The site posed the problem of covering a long stretch of greasy helix surface while accommodating the acidic and basic side chains scattered along it. The target was a Campylobacter invasion antigen D C-terminal domain-containing protein from Campylobacterales, and the binder was a 66-residue minibinder built on two helices. All structures and effects on binding were computed, not measured.

Target sequence: MELRDLVLSTLEELDDRIEREDEIKEKIAALEDEDRRRQQQAAQKAQDVEKSALPVVRSDDEIAFLKHTKERLQTLFEGLKSSEIKDPEAKLELTLKYLQLLLAQVDERVHEVKESNR

Starting binder: SSKGEKSLIKLLESLKKKIKAAVKAIKEIKKEKESNPDKEEVEEIAIELAEFVFKALYELIESIIS

Structure prediction before any mutation:
């Protein structure tokens, strides 16, 4: 099996999964929009009730985690692109190490969200 | 409430699956480089894959946040 075939298959798999995740994201966004509309109606009727009760406090924490992760990915991408790291072995090792750390972080966040759900 | 939590869990699980796919692909390229250490094609593919993976994950996270 040629290495180019492996890479092309992986790129195609990532693209397909991104498109399917966009569909899931749209469904999730629709549910969140419905929830937001209900909260806005309740807040308007209760006008003097000042509740900063965000129904999903963890979404703020997870958005912050995702923003931080996005910034790290961008930094690493720019580092790989313009960096003095020209050695492909070094680029592979850096990429692998970071992805493994990120995987552990994402897995931990999933467990934290599930545990606080109970 | 719990609806937002289930939405975030699904998005995080999707992110986890894409990271796993990327790790698998990089491990396969590393294997190929060990078998063919002087092959310049492996070098270019490694650079392209690493940059693509970071960009794809960046775009996925950006779409989740926006």
């Amino acid at each position: 099996m040629e290495l180019r075939d492996l890479v092309l298959s992986t790129l195609e798999e990532l693209d397909d999964r991104i498109e399917r995740e966009d569909e899931i994201k749209e469904k999730i966004a629709a549910l969140e929009d419905e929830d937001r509309r209900r909260q806005q109606q309740a807040a308007q009727k209760a006008q003097d009730v000042e509740k900063s009760a965000l129904p999903v406090v963890r979404s703020d924490d997870e958005i912050a985690f995702l923003k931080h992760t996005k910034e790290r990915l961008q930094t690493l991408f720019e580092g790989l692109k313009s960096s003095e790291i020209k050695d492909p072995e070094a680029k592979l090792e850096l990429t692998l190490k970071y992805l493994q750390l990120l995987l552990a972080q994402v897995d931990e966040r999933v467990h934290e969200v599930k545990e606080s759900n109970r | 409430s719990s609806k937002g939590e289930k939405s975030l869990i699904k998005l995080l699980e999707s992110l986890k699956k894409k990271i796993k796919a990327a790790v698998k692909a990089i491990k396969e390229i590393k294997k190929e480089k060990e078998s063919n250490p002087d092959k310049e094609e492996v070098e270019e593919i490694a650079i392209e894959l690493a940059e693509f993976v970071f960009k794809a994950l960046y775009e996925l996270i950006e779409s989740i946040i926006s």

Each candidate was made from the best design so far, the baseline, and compared with it. Mutated positions below are the binder's, and the residues they contacted are the target's.

The first candidate changed V to I at position 23, K to P at 39 and A to T at 46. V23 had rested on L96, L99 and Q100, A46 on L92, and K39 had no steady partner. Predicted affinity increased, and this became the baseline. I23 additionally reached L103, P39 grazed P88 and T46 stayed on L92. The larger isoleucine may have covered the leucine patch better, although the binder also shifted on the target.

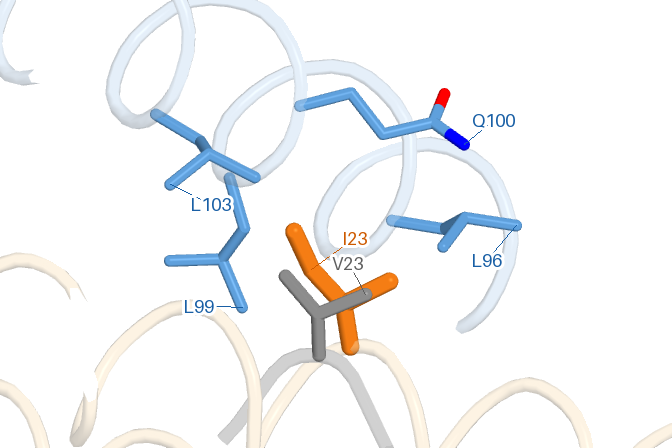
V to I at position 23 beside target L96, L99, Q100 and L103, with the old side chain gray, the new one orange and the target blue. Throughout, dashed lines are the polar contacts of just the one model drawn; the text goes by what most predictions agree on, which may be fewer bonds.

Next came K to I at position 3, E to V at 5 and Y to D at 58. K3 had lacked a partner, E5 had touched N117, and Y58 had lain against K70. The result was a predicted gain, and all three were kept. Binder residues 1, 3 and 5 now made backbone hydrogen bonds to target S59, V57 and P55, respectively, while D58 formed a salt bridge with K70. Isoleucine and valine favor extended backbones and plausibly suited this nonpolar target strand, but the salt bridge could also have contributed.

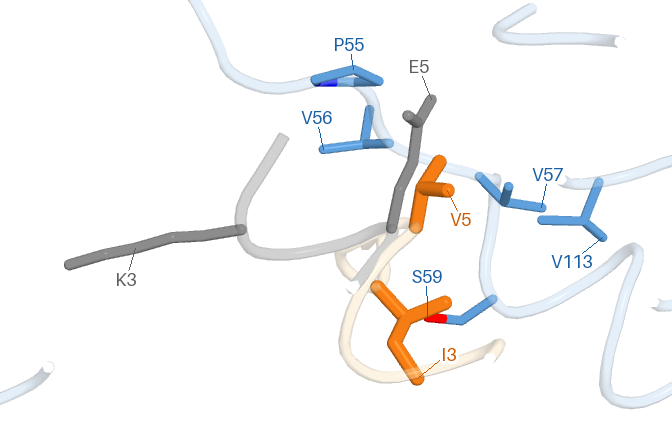
E to V at position 5 and K to I at 3, with target P55, V56, V57, S59 and V113.

The third candidate carried V to Q at position 5, E to R at 44 and F to L at 54. V5 had contacted P55 and V56, E44 had paired with R4, and F54 had touched K70, L73 and F77. Predicted affinity was about the same, so the baseline stood. Q5 kept the backbone bond to P55 and added one to V113, perhaps offsetting the lost contacts with R4 and F77.

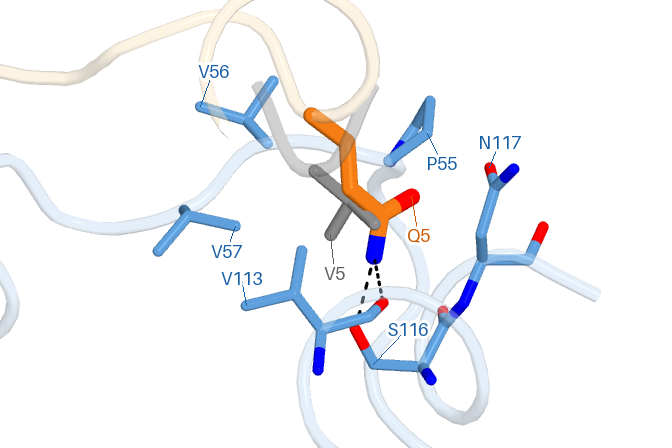
V to Q at position 5, near target P55, V57, V113 and N117.

Another candidate combined K to F at position 6 with E to K at both 28 and 48. K6 had no regular contact, E28 had touched L6, and E48 had paired with R4. There was no clear predicted change, and none was retained. F6 found no partner, K28 stayed on L6, and K48 leaned on L8, suggesting that this salt bridge to R4 was dispensable.

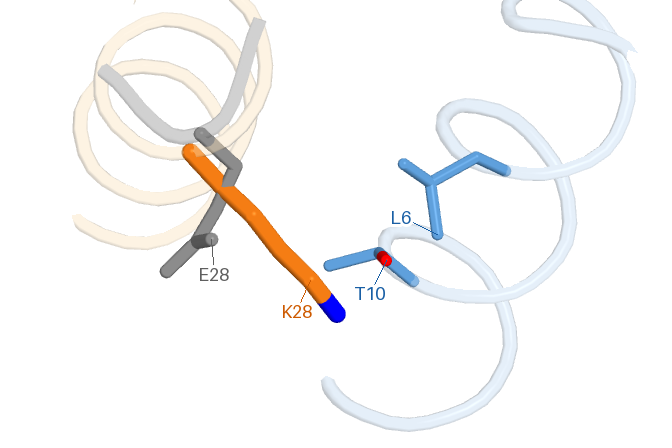
E to K at position 28, with target L6 and T10.

The fifth candidate introduced K to N at position 10, I to L at 29 and F to Y at 54. K10 had been unengaged, I29 had sat against L3, V7 and L92, and F54 against K70, L73 and F77. Predicted binding stayed level, leaving the baseline in place. N10 only brushed K25, while L29 and Y54 reproduced the old contacts, as might be expected of conservative mutations.

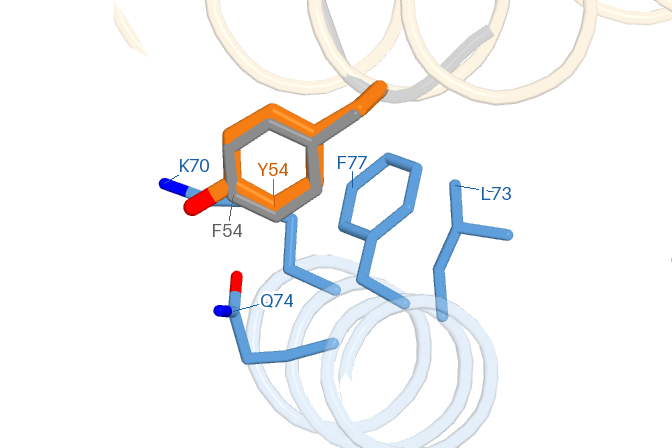
F to Y at position 54, among target K70, L73, Q74 and F77.

A pair followed, E to V at position 43 and L to V at 57. E43 had formed a salt bridge with K91, and L57 had contacted L66, T69 and K70. This candidate was predicted to bind more tightly and replaced the baseline. V43 lay against P88 and K91, while V57 kept L66 and K70. Nonpolar cover for the proline ring and lysine stem may have been worth more than an exposed ion pair, though neither mutation was tested alone.

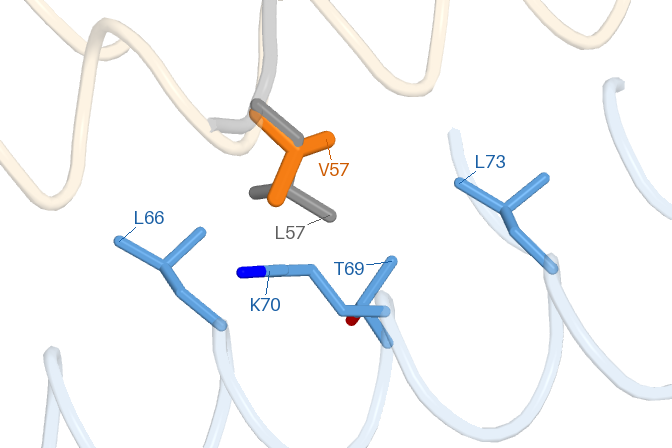
L to V at position 57, with target L66, T69, K70 and L73.

The seventh candidate made I to L at position 26, K to R at 30 and F to Y at 54. I26 had touched L92, T95 and L96; K30 had touched L92 and paired with E93; F54 had met K70, L73, Q74 and F77. Predicted affinity was higher, and the mutations were carried forward. L26 gave up L92, R30 preserved the lysine's contacts, and Y54 added a hydrogen bond to Q74. That bond may have helped, but the same tyrosine had appeared earlier without the bond or a gain, so its value probably depended on its surroundings.

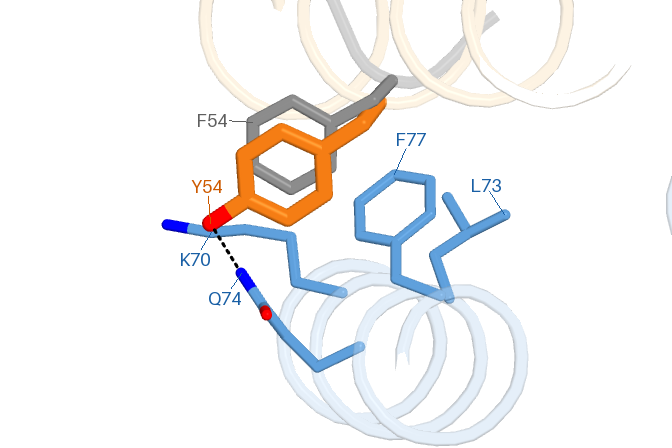
F to Y at position 54, with target K70, L73, Q74 and F77.

Then came I to V at position 9 and K to M at 16. I9 had rested on V113 and K114, while K16 had lain across L103 and paired with D107. The baseline remained, as predicted affinity hardly moved. V9 held the same partners, and M16 traded the salt bridge for contact with V106, apparently an even exchange.

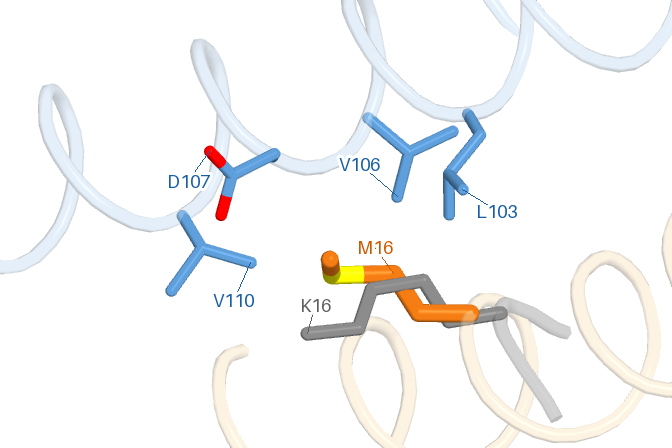
K to M at position 16, with target L103, V106, D107 and V110.

K to M at position 16 was also combined with I to E at 65, where isoleucine had only skimmed I63. Neither a gain nor a loss was predicted, and the pair was dropped. M16 behaved as before, and E65 formed a salt bridge with K67, which was perhaps too exposed at the helix end to matter.

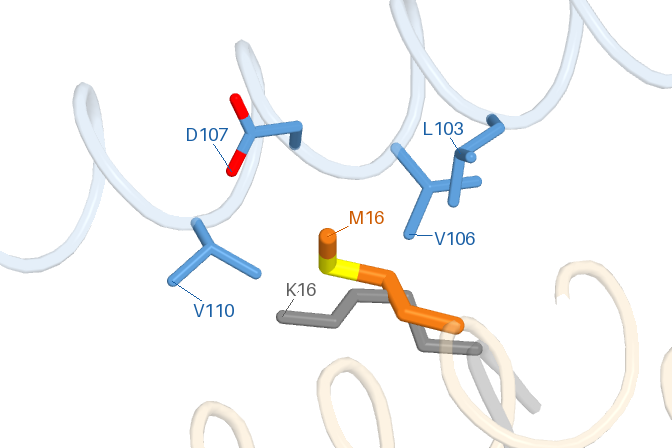
K to M at position 16, near target L103, V106 and D107.

The tenth candidate joined K to M at position 16 with L to M at 12, whose leucine had contacted R109 and V110. Predicted affinity was comparable, and the baseline held. M12 kept both partners and M16 again reached V106. The backbone-to-backbone bonds to target P55 and S59 disappeared, suggesting that not every bond along the strand was needed.

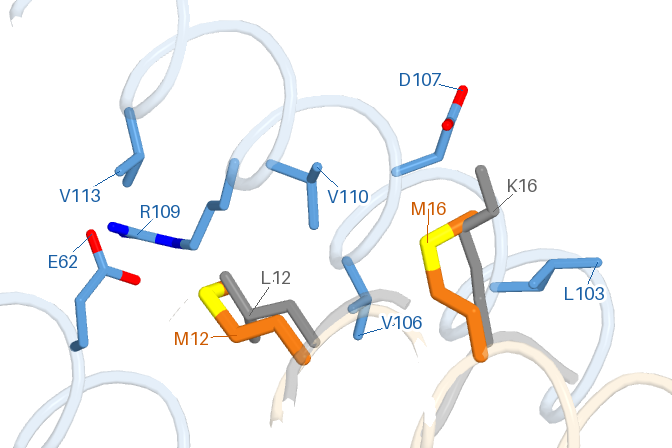
K to M at position 16 and L to M at 12, with target L103, V106, D107, R109 and V110.

The next mutations were I to F at position 23, A to L at 25 and E to Y at 28. I23 had spanned L96, L99, Q100 and L103, whereas A25 had been in slight contact with V7 and T10, and E28 with L6. A predicted loss followed, and the candidate was discarded. L25 met T10 and L11, and Y28 met L3 and L6, but F23 lost L103 and binder I19 lost target L99. The added bulk may have disturbed the fit between the helices.

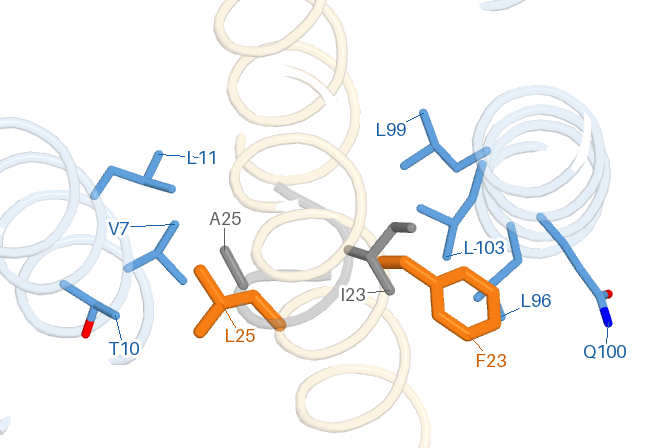
I to F at position 23 and A to L at 25, with target T10, L11, L96, L99, Q100 and L103.

The twelfth candidate changed K to P at position 17, A to K at 50 and V to A at 57. K17 had touched I18 and paired with E21, A50 had faced F77, and V57 had contacted L66, T69 and K70. Predicted affinity decreased sharply, so the baseline was kept. P17 had no partner, K50 remained against F77, and A57 lost T69. The binder shifted and lost its bonds to target V57 and S59. A proline within a helix and a charge beside a nonpolar patch were both plausible causes.

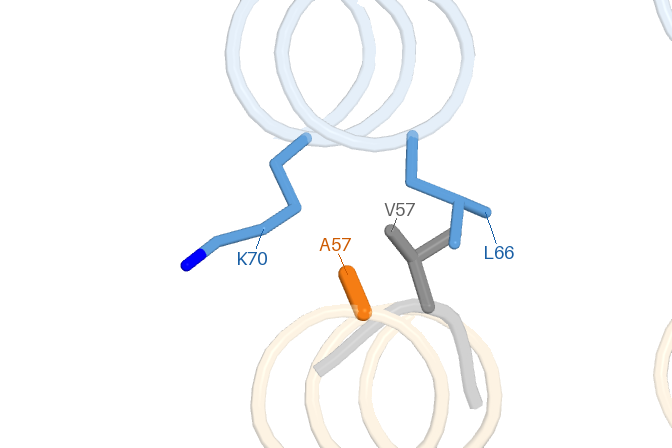
V to A at position 57, with target L66 and K70.

Another set comprised E to L at position 32, P to L at 37 and A to N at 50. E32 and P37 had both touched L3, and A50 had touched F77. Predicted binding was essentially unchanged, and the set was not adopted. L32 lost contact, L37 kept it, and N50 met L76 and L80 while hydrogen bonding to the L73 backbone. Position 50 thus seemed to have room for a modest, uncharged side chain.

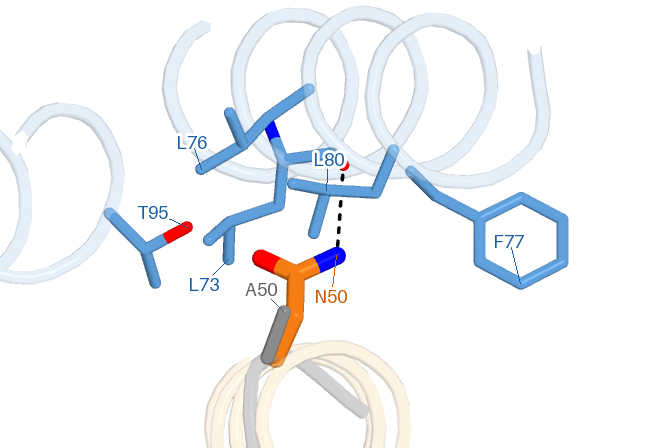
A to N at position 50, with target L73, L76, F77 and L80.

The fourteenth candidate paired K to R at position 10 with K to M at 16. K10 had touched D22 and formed a salt bridge with E26, and K16 had engaged L103 and D107. Predicted affinity matched that of the baseline, which stayed. R10 preserved the bridge and M16 again picked up V106, consistent with lysine and methionine being interchangeable at 16.

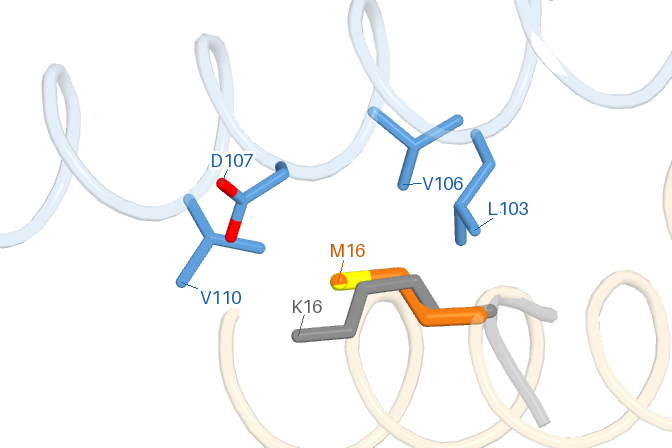
K to M at position 16, alongside target L103, V106, D107 and V110.

Next were G to V at position 4, K to E at 33 and L to Y at 60. G4 had lightly touched P55 and V56, K33 had paired with E89, and L60 had rested on L66. The candidate was predicted to bind more weakly and was set aside. V4 and E33 had no steady partners, Y60 only grazed L66, and the bonds to target V57 and S59 vanished. Valine may have hindered the strand pairing, and E33 may have been repelled by E89.

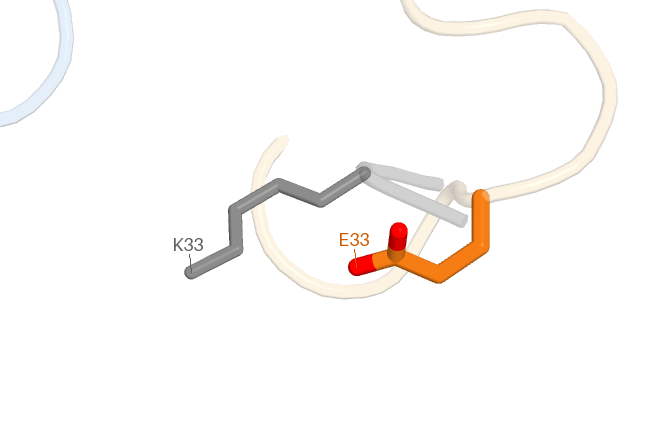
K to E at position 33, with no target residue close enough to be drawn.

A further candidate carried G to S at position 4, E to N at 13 and K to S at 17. G4 had skirted P55 and V56, E13 had touched V110 and paired with K114, and K17 had engaged I18 and E21. No appreciable change was predicted, and the baseline was retained. S4 sat like glycine, N13 brushed V110, and S17 stayed on I18. Both salt bridges were gone, so the earlier loss with P17 probably reflected more than a missing charge.

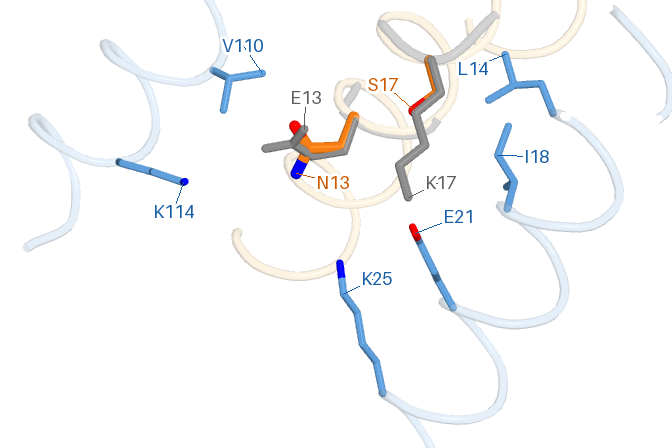
K to S at position 17 and E to N at 13, with target L14, I18, E21, V110 and K114.

The best design overall was the seventh candidate, which accumulated the mutations of the first, second and sixth as well. Its predicted affinity was far higher than at the start, and its interface was modelled with confidence.

Final binder: SSIGVKSLIKLLESLKKKIKAAIKALKEIRKEKESNPDPEEVVEITIELAEFVYKAVDELIESIIS

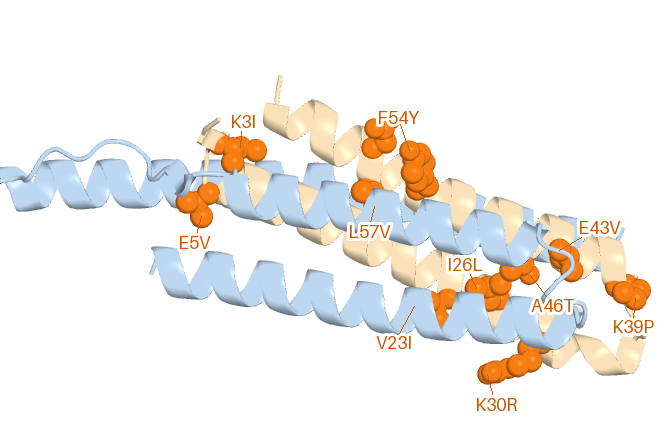
The final complex, with the target pale blue, the binder pale orange and the side chains that differ from the start as orange spheres.

Overall, the predictions favored medium-sized aliphatic side chains at binder positions 19, 23, 26 and 29, covering the target's leucines from L92 to L103. On the second helix they favored valine at 43 against P88 and K91, a compact uncharged residue at 50, tyrosine at 54 between Q74 and F77, valine at 57 against L66, and aspartate at 58 opposite K70. They also favored an extended N-terminus paired with target P55 to S59, with isoleucine at 3, glycine or serine at 4, and valine or glutamine at 5. Salt bridges from positions 13, 16, 17, 44 and 48 appeared dispensable. The features to avoid, each seen only in combination, were added bulk around 23 and 25, proline at 17, lysine at 50, alanine at 57, valine at 4, tyrosine at 60 and an acid at 33 facing target E89.